Mutations in a nanobody designed against a Prosthecochloris START domain-containing protein

A loop tryptophan was the most distinctive residue of the site on the target, a START domain-containing protein from Prosthecochloris. In the starting model, framework and CDR3 side chains of the binder, a nanobody, gathered around it. Every structure and binding outcome described here was computed rather than measured.

Target sequence: MTEAQGSGDAGHELHLFDDIQWDFRVEHKDIRVYSAPLEESGLLGFRGVVSFQADLKKLVGLFHDTDSYHRWVHQLSSMKLLERGEGLRYVMQQVINAPWPLPPREMIVRTSLAEAGEDAIAVFMISDPDFLPRDTRYCRVERTFGKWVFEPLENRSIRITFMMFVDPGPDIPASIANTAMFEVPFYSLQKLRRLAQDDSYQPAFPDEISRYLMIE

Starting nanobody: QVQLQESGGGLVQAGGSLRLSCAASGRTDSVNTMGWFRQAPGKEREFVAAINLVLDLTNYADSVKGRFTISRDNAKNTVYLQMNSLKPEDTAVYYCAAGDGILSRRGIDYWGQGTQVTVSS

Folding the sequences together gives this model.
Amino acid sequence: MTEAQGSGDAGHELHLFDDIQWDFRVEHKDIRVYSAPLEESGLLGFRGVVSFQADLKKLVGLFHDTDSYHRWVHQLSSMKLLERGEGLRYVMQQVINAPWPLPPREMIVRTSLAEAGEDAIAVFMISDPDFLPRDTRYCRVERTFGKWVFEPLENRSIRITFMMFVDPGPDIPASIANTAMFEVPFYSLQKLRRLAQDDSYQPAFPDEISRYLMIE
Amino acid sequence: QVQLQESGGGLVQAGGSLRLSCAASGRTDSVNTMGWFRQAPGKEREFVAAINLVLDLTNYADSVKGRFTISRDNAKNTVYLQMNSLKPEDTAVYYCAAGDGILSRRGIDYWGQGTQVTVSS
């Protein structure tokens, strides 16, 4: 067994969340939210799904435009790009609001983009909590992982699936953490949809991705 | 902006029940979550319960789970906290809070004035 050792590559991440039996929770404004137990701690993973007419290149550009993440990432208080690489291989410091009166959570995440089937792409996010020294202003998230999947459909529609798990630290009880995390896929997908449909927002598309992964 | 008015506090014997209400008035279009916090003398204010008004999701502090129920009146921007099986440890000033999202420090836009709950042994 070598999941953490030799299997940390992008090929291993393609199967992240694949064997999860998701429990439906709510549908509102065409956004469906699901949850599943992923760990013994009582913390849940969450899945959000939405479909709408969208431009795949614009969606990739939205992830490339890290300066605009505050416009759609739910509860994002601040964001700093620490490392930029091709294929959306970024390291980012994200500070996320926490329930009052707790200190904000700090996530250090590595992202990457890969093909996910014939016409789909995925963006992975994996915590790298030792990338920066600890900062007493924040509670460092030690473990988080996530997967965005973008699947072209008919009629120029794209189905967007967002799956995520966050361990927010010991001072947030699981029941509170699970409710807070339930909101993340819903509001993030809602804001992402609004931004994706905003004709005045035109993020740059990183051209190396078209050569590397997909048509269009 | 938004005004929050609590009611329903009082003195009750251990094992008894109370129902708190919090009515939101004014420009409530930016409020998607309402909840309750409490503060006992000499202690920090702590979370009790919240309800997301858009998603109808509820959440409870472990210390009150199974005893307290948060609910809402969809027509009136009012939330209720039904408190059953009350214990002396539940004695506190109970505050209504409202805001966007998870009721974080940045997400709480409004606080009520508080209502006293006293549970006698």

Residues are numbered sequentially along each chain, not by an antibody scheme. The tryptophan, target W100, contacted binder F37, R45, R105, I108 and W111, and its backbone hydrogen-bonded to that of binder L103. CDR2 lay against a helical stretch that included target T179, F182, E183, F186 and Y187. Each trial was made from, and compared with, the best design so far, termed the parent.

With G101N in place, the nanobody was predicted to bind worse than the parent. This CDR3 glycine had only grazed target H74, Q75 and E183, and the variant could not be placed reliably on the target. The position may have lacked room for a side chain, or needed a backbone shape that glycine adopts easily.

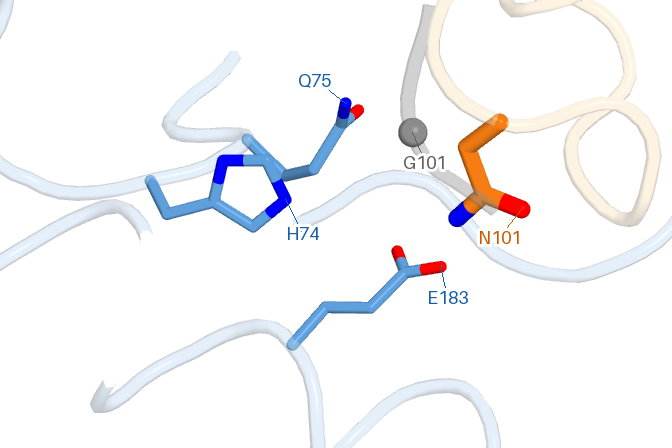
Binder mutation G101N near target H74, Q75 and E183, with the old residue in gray, the new side chain in orange and target residues in blue. Only one of the repeated predictions is pictured each time, with dashes for its possible hydrogen bonds; only those that persist from model to model count as bonds in the text.

When I102N was introduced, modelled binding weakened. The CDR3 isoleucine had rested against target Q75, N97, A98, P99 and A180. The variant had no dependable binding geometry, but a polar amide probably suited the alanine and proline surfaces poorly.

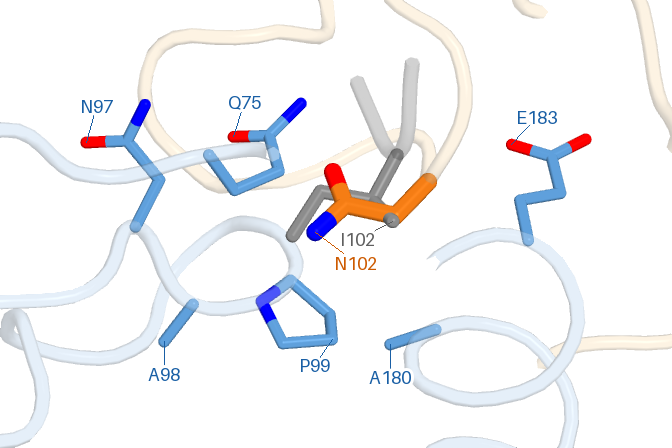
Binder I102N with target Q75, N97, A98, P99, A180 and E183.

For T33S combined with I102R, the computed verdict was unfavorable. T33, in CDR1, had made only marginal contact with target E183, and the variant's placement was uncertain. A long, charged arginine was plausibly a poor match for the partly nonpolar surroundings of binder I102, although the trial did not separate the two mutations.

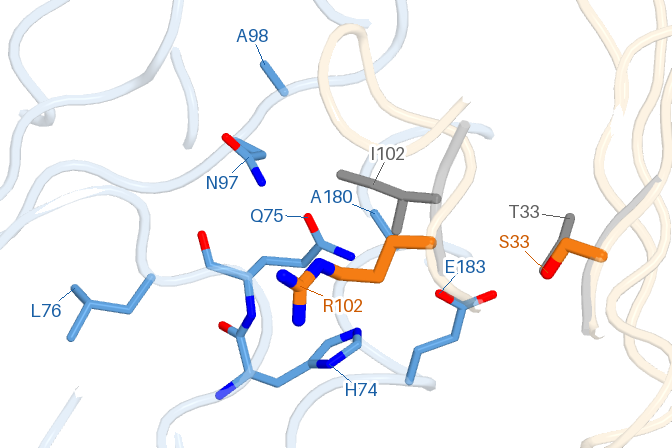
Binder T33S and I102R, superimposed on the parent's pose, with target residues including Q75, N97, A180 and E183.

For the G101K variant, predicted affinity fell. Lysine might in principle have paired with the nearby target E183, but no well-defined complex emerged. As with asparagine, added bulk or lost backbone freedom could have been responsible.

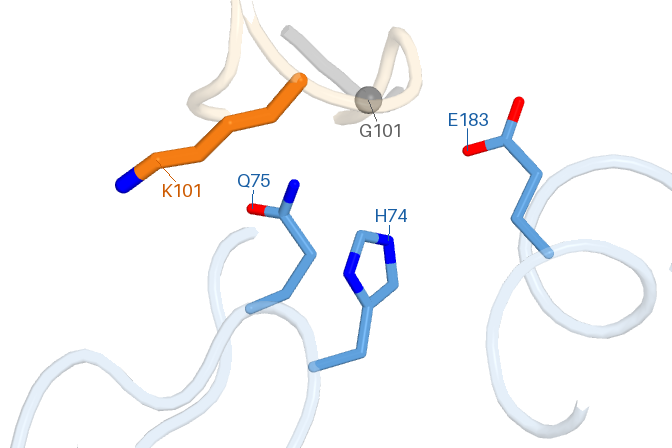
Binder G101K, superimposed on the parent's pose, with target H74, Q75 and E183.

If tested, a variant carrying L55I and S104W would be expected to come out behind the parent. L55 in CDR2 had leaned on target F186, and S104 in CDR3 on target N97 and A98. With no trustworthy model of the new complex, either the branching of isoleucine close to the backbone or the size of tryptophan remained a possible cause.

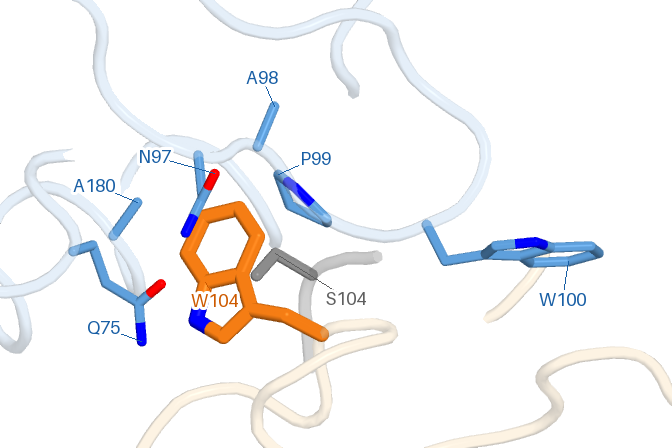
Binder S104W with target Q75, N97, A98, P99, W100 and A180.

With G101Y in place, the nanobody was modelled as a poorer binder. No reliable arrangement was found to replace the glycine's light contacts with target H74, Q75 and E183. Amide, cationic and aromatic side chains had now all been disfavored here, which suggested a need for glycine itself.

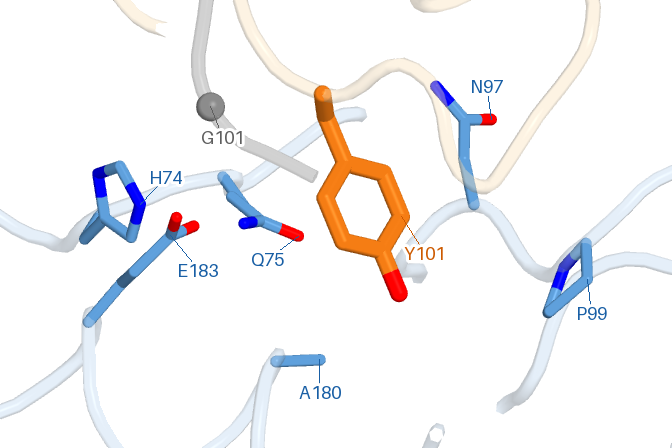
Binder G101Y with target H74, Q75, N97, P99, A180 and E183.

Introducing S104Q weakened predicted binding and left the nanobody's position in doubt. Glutamine kept the polarity of serine while adding length, so space beside target N97 and A98 may have been limiting.

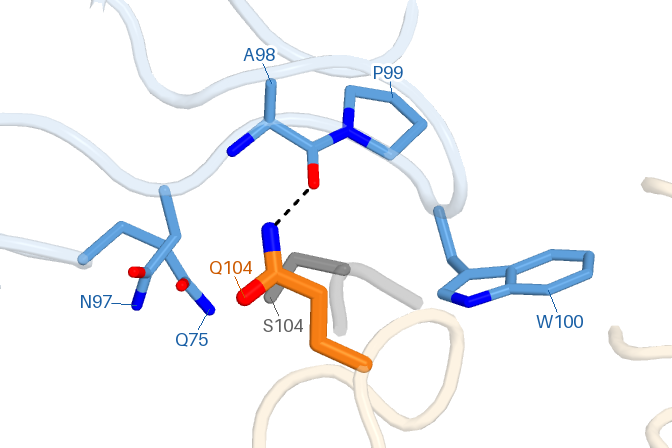
Binder S104Q with target Q75 and the loop from N97 to W100.

The computed verdict on L57F was neutral. The CDR2 leucine had contacted target F182, and the larger ring also reached T179 and E183. Binder N32 gained contact with target Y187, and binder L55 with target E183, but hydrogen bonds from binder N59 to target T179 and from binder D62 to target S175 disappeared. The gains and losses apparently cancelled, and the mutation was not kept.

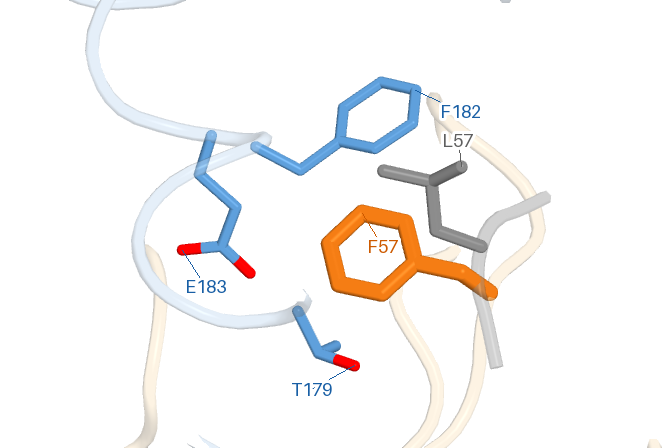
Binder L57F with target T179, F182 and E183.

For the D100L variant, expected affinity dropped below that of the parent. The CDR3 aspartate had only brushed target Q75, and the variant found no convincing position on the target. That slight contact did not explain the result.

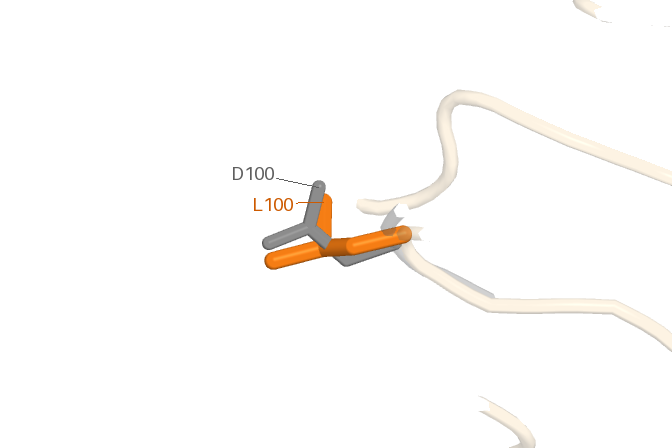
Binder D100L, superimposed on the parent's pose, with no target residue near enough to be drawn.

In a binding test, S104R would be predicted to trail the parent. The model was too uncertain to show what replaced the serine's contacts with target N97 and A98, but the result was again consistent with little room for a long side chain.

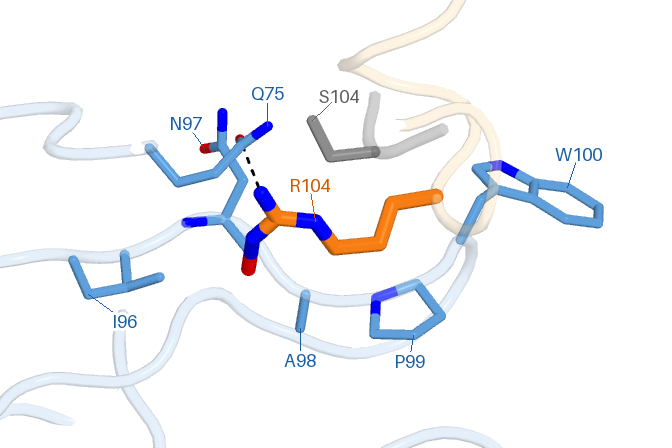
Binder S104R with target Q75 and the stretch from I96 to W100.

With T33K in place, binding was computed to be worse. The threonine had lain at the edge of contact with target E183, yet a complementary charge gave no credible complex. Lysine may have been too long for this CDR1 position, and the starting design remained the parent.

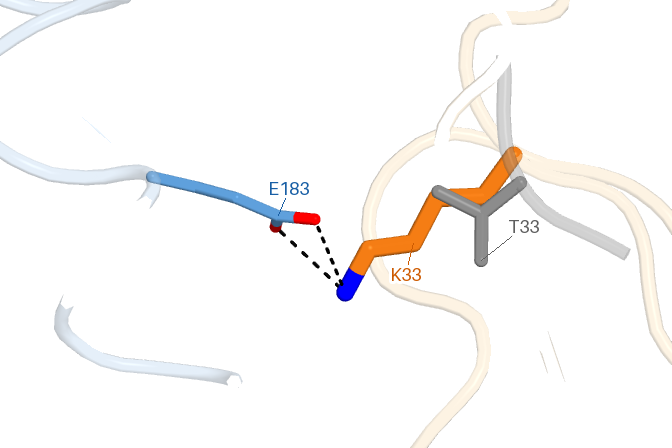
Binder T33K with target E183.

When D56P was introduced, predicted binding improved, and the variant became the parent. The CDR2 aspartate had made no persistent contact, whereas proline lay against V26 on a target strand. Binder L55 gained contacts with target F182 and Y187, and binder N32 with Y187, although the hydrogen bond from binder D62 to target S175 was lost. Proline removed a charge beside a nonpolar surface and may also have stiffened CDR2 in a suitable shape.

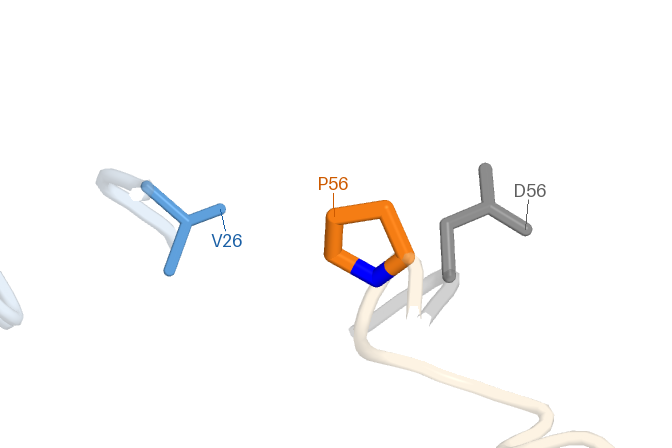
Binder D56P with target V26.

For S104F, the predicted verdict was strongly unfavorable. In the new parent the serine had sat against target N97, and with phenylalanine the complex could not be modelled with confidence. Because polar, charged and aromatic replacements had all fared poorly, their larger size was the likeliest common cause.

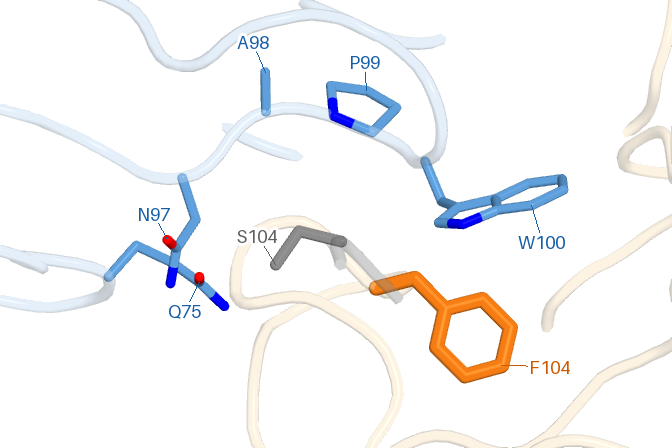
Binder S104F, superimposed on the parent's pose, with target Q75 and the loop from N97 to W100.

For the I102F variant, modelled affinity rose, and the mutation was carried forward with D56P. The parent's isoleucine had contacted target A98, P99 and A180. Phenylalanine kept these contacts and reached target Q75, N97 and E183, while its backbone formed hydrogen bonds to Q75 and E183. Binder N59 lost contact with target I176. The ring probably filled the space between the target's loops and helix more completely, while retaining the nonpolar character that asparagine and arginine lacked.

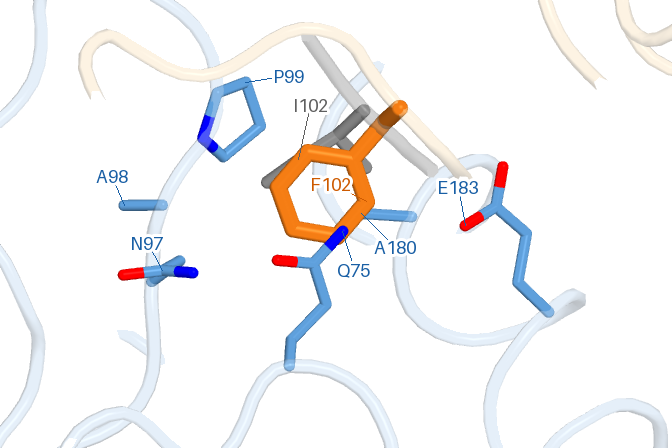
Binder I102F with target Q75, N97, A98, P99, A180 and E183.

If tested together, V54I and I108P would be expected to come out ahead of the parent, and both were kept. In CDR2, I54 preserved the valine's contacts with target H28 and F186 and added Y187. In CDR3, P108 gave up the isoleucine's contact with target W100 and found no lasting partner. Binder R105 also left W100 and gained target L102 and P103, while binder F47 came against W100. The benefit could have arisen from fuller CDR2 packing, a reshaped CDR3 or both, since neither mutation was tried alone.

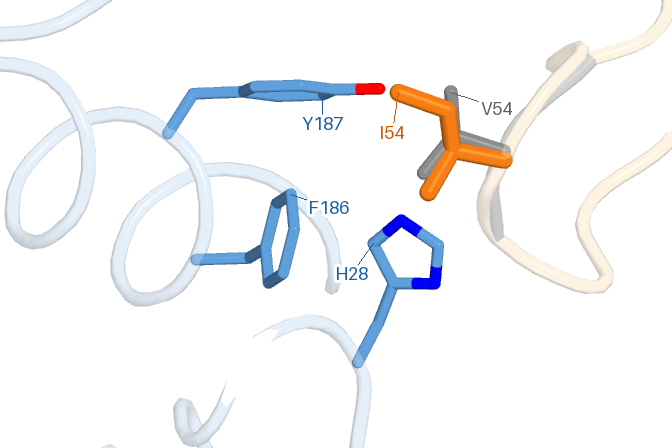
Binder V54I with target H28, F186 and Y187.

With R105N in place, the nanobody was predicted to bind far worse, and the parent was retained. The CDR3 arginine had lain along target P101, L102 and P103, whereas asparagine only skimmed target N97, A98, W100 and P104. Binder L103 gained contact with target P99, but binder F37 and F47 both lost W100, and the backbone of binder F102 lost its hydrogen bond to target Q75. The long arginine side chain may therefore have helped hold the target loop against the framework.

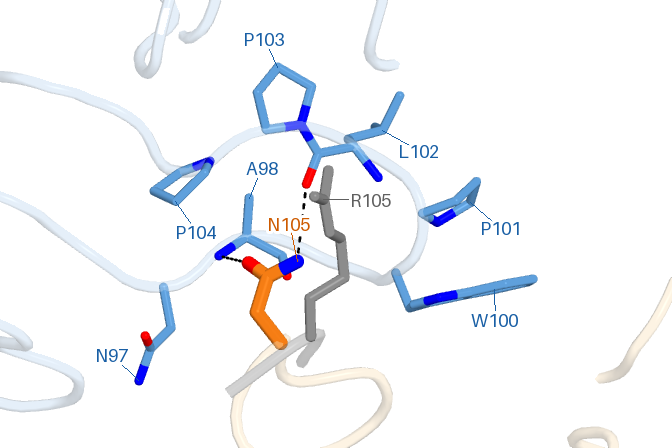
Binder R105N with target N97, A98 and the stretch from W100 to P104.

The best design overall carried V54I, D56P, I102F and I108P. It was predicted to bind far better than the starting nanobody, and its interface was modelled with confidence.

Final nanobody: QVQLQESGGGLVQAGGSLRLSCAASGRTDSVNTMGWFRQAPGKEREFVAAINLILPLTNYADSVKGRFTISRDNAKNTVYLQMNSLKPEDTAVYYCAAGDGFLSRRGPDYWGQGTQVTVSS

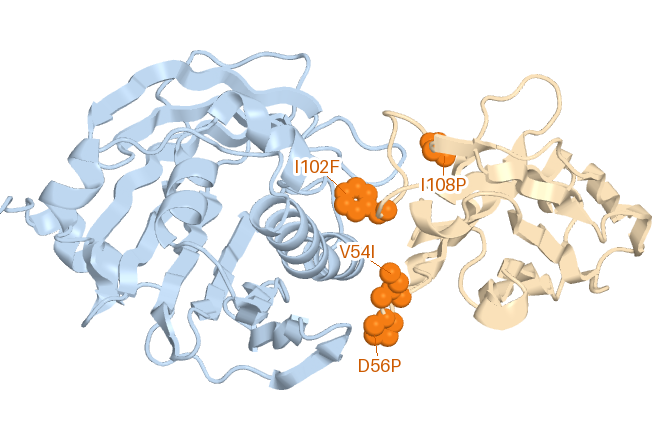
The final complex, with the target in pale blue, the binder in pale orange and the side chains that differ from the start as orange spheres.

Taken together, the predictions favored a binder that engaged both the target's aromatic helical surface and its W100 loop. On the helical side, they favored nonpolar CDR2 side chains, with binder I54, L55, P56 and L57 covering target F182, F186 and Y187 and the adjacent strand residues V26 and H28. Binder N52 added a hydrogen bond to Y187, while an aromatic ring at binder position 57 brought no net gain. Between helix and loops, phenylalanine was the preferred side chain among those tried at binder position 102. At the loop, the favored arrangement had binder F37 and F47 against target W100, a backbone hydrogen bond from binder L103, and the long side chain of binder R105 along target P101 to P103.

The predictions also favored keeping binder G101 and S104 small, and retaining binder D100, which formed a salt bridge with target K191 in the final model. They argued against a polar residue at binder position 102, against shortening R105 to asparagine, and against lysine at binder positions 33 or 101, despite the opposite charge of target E183 nearby.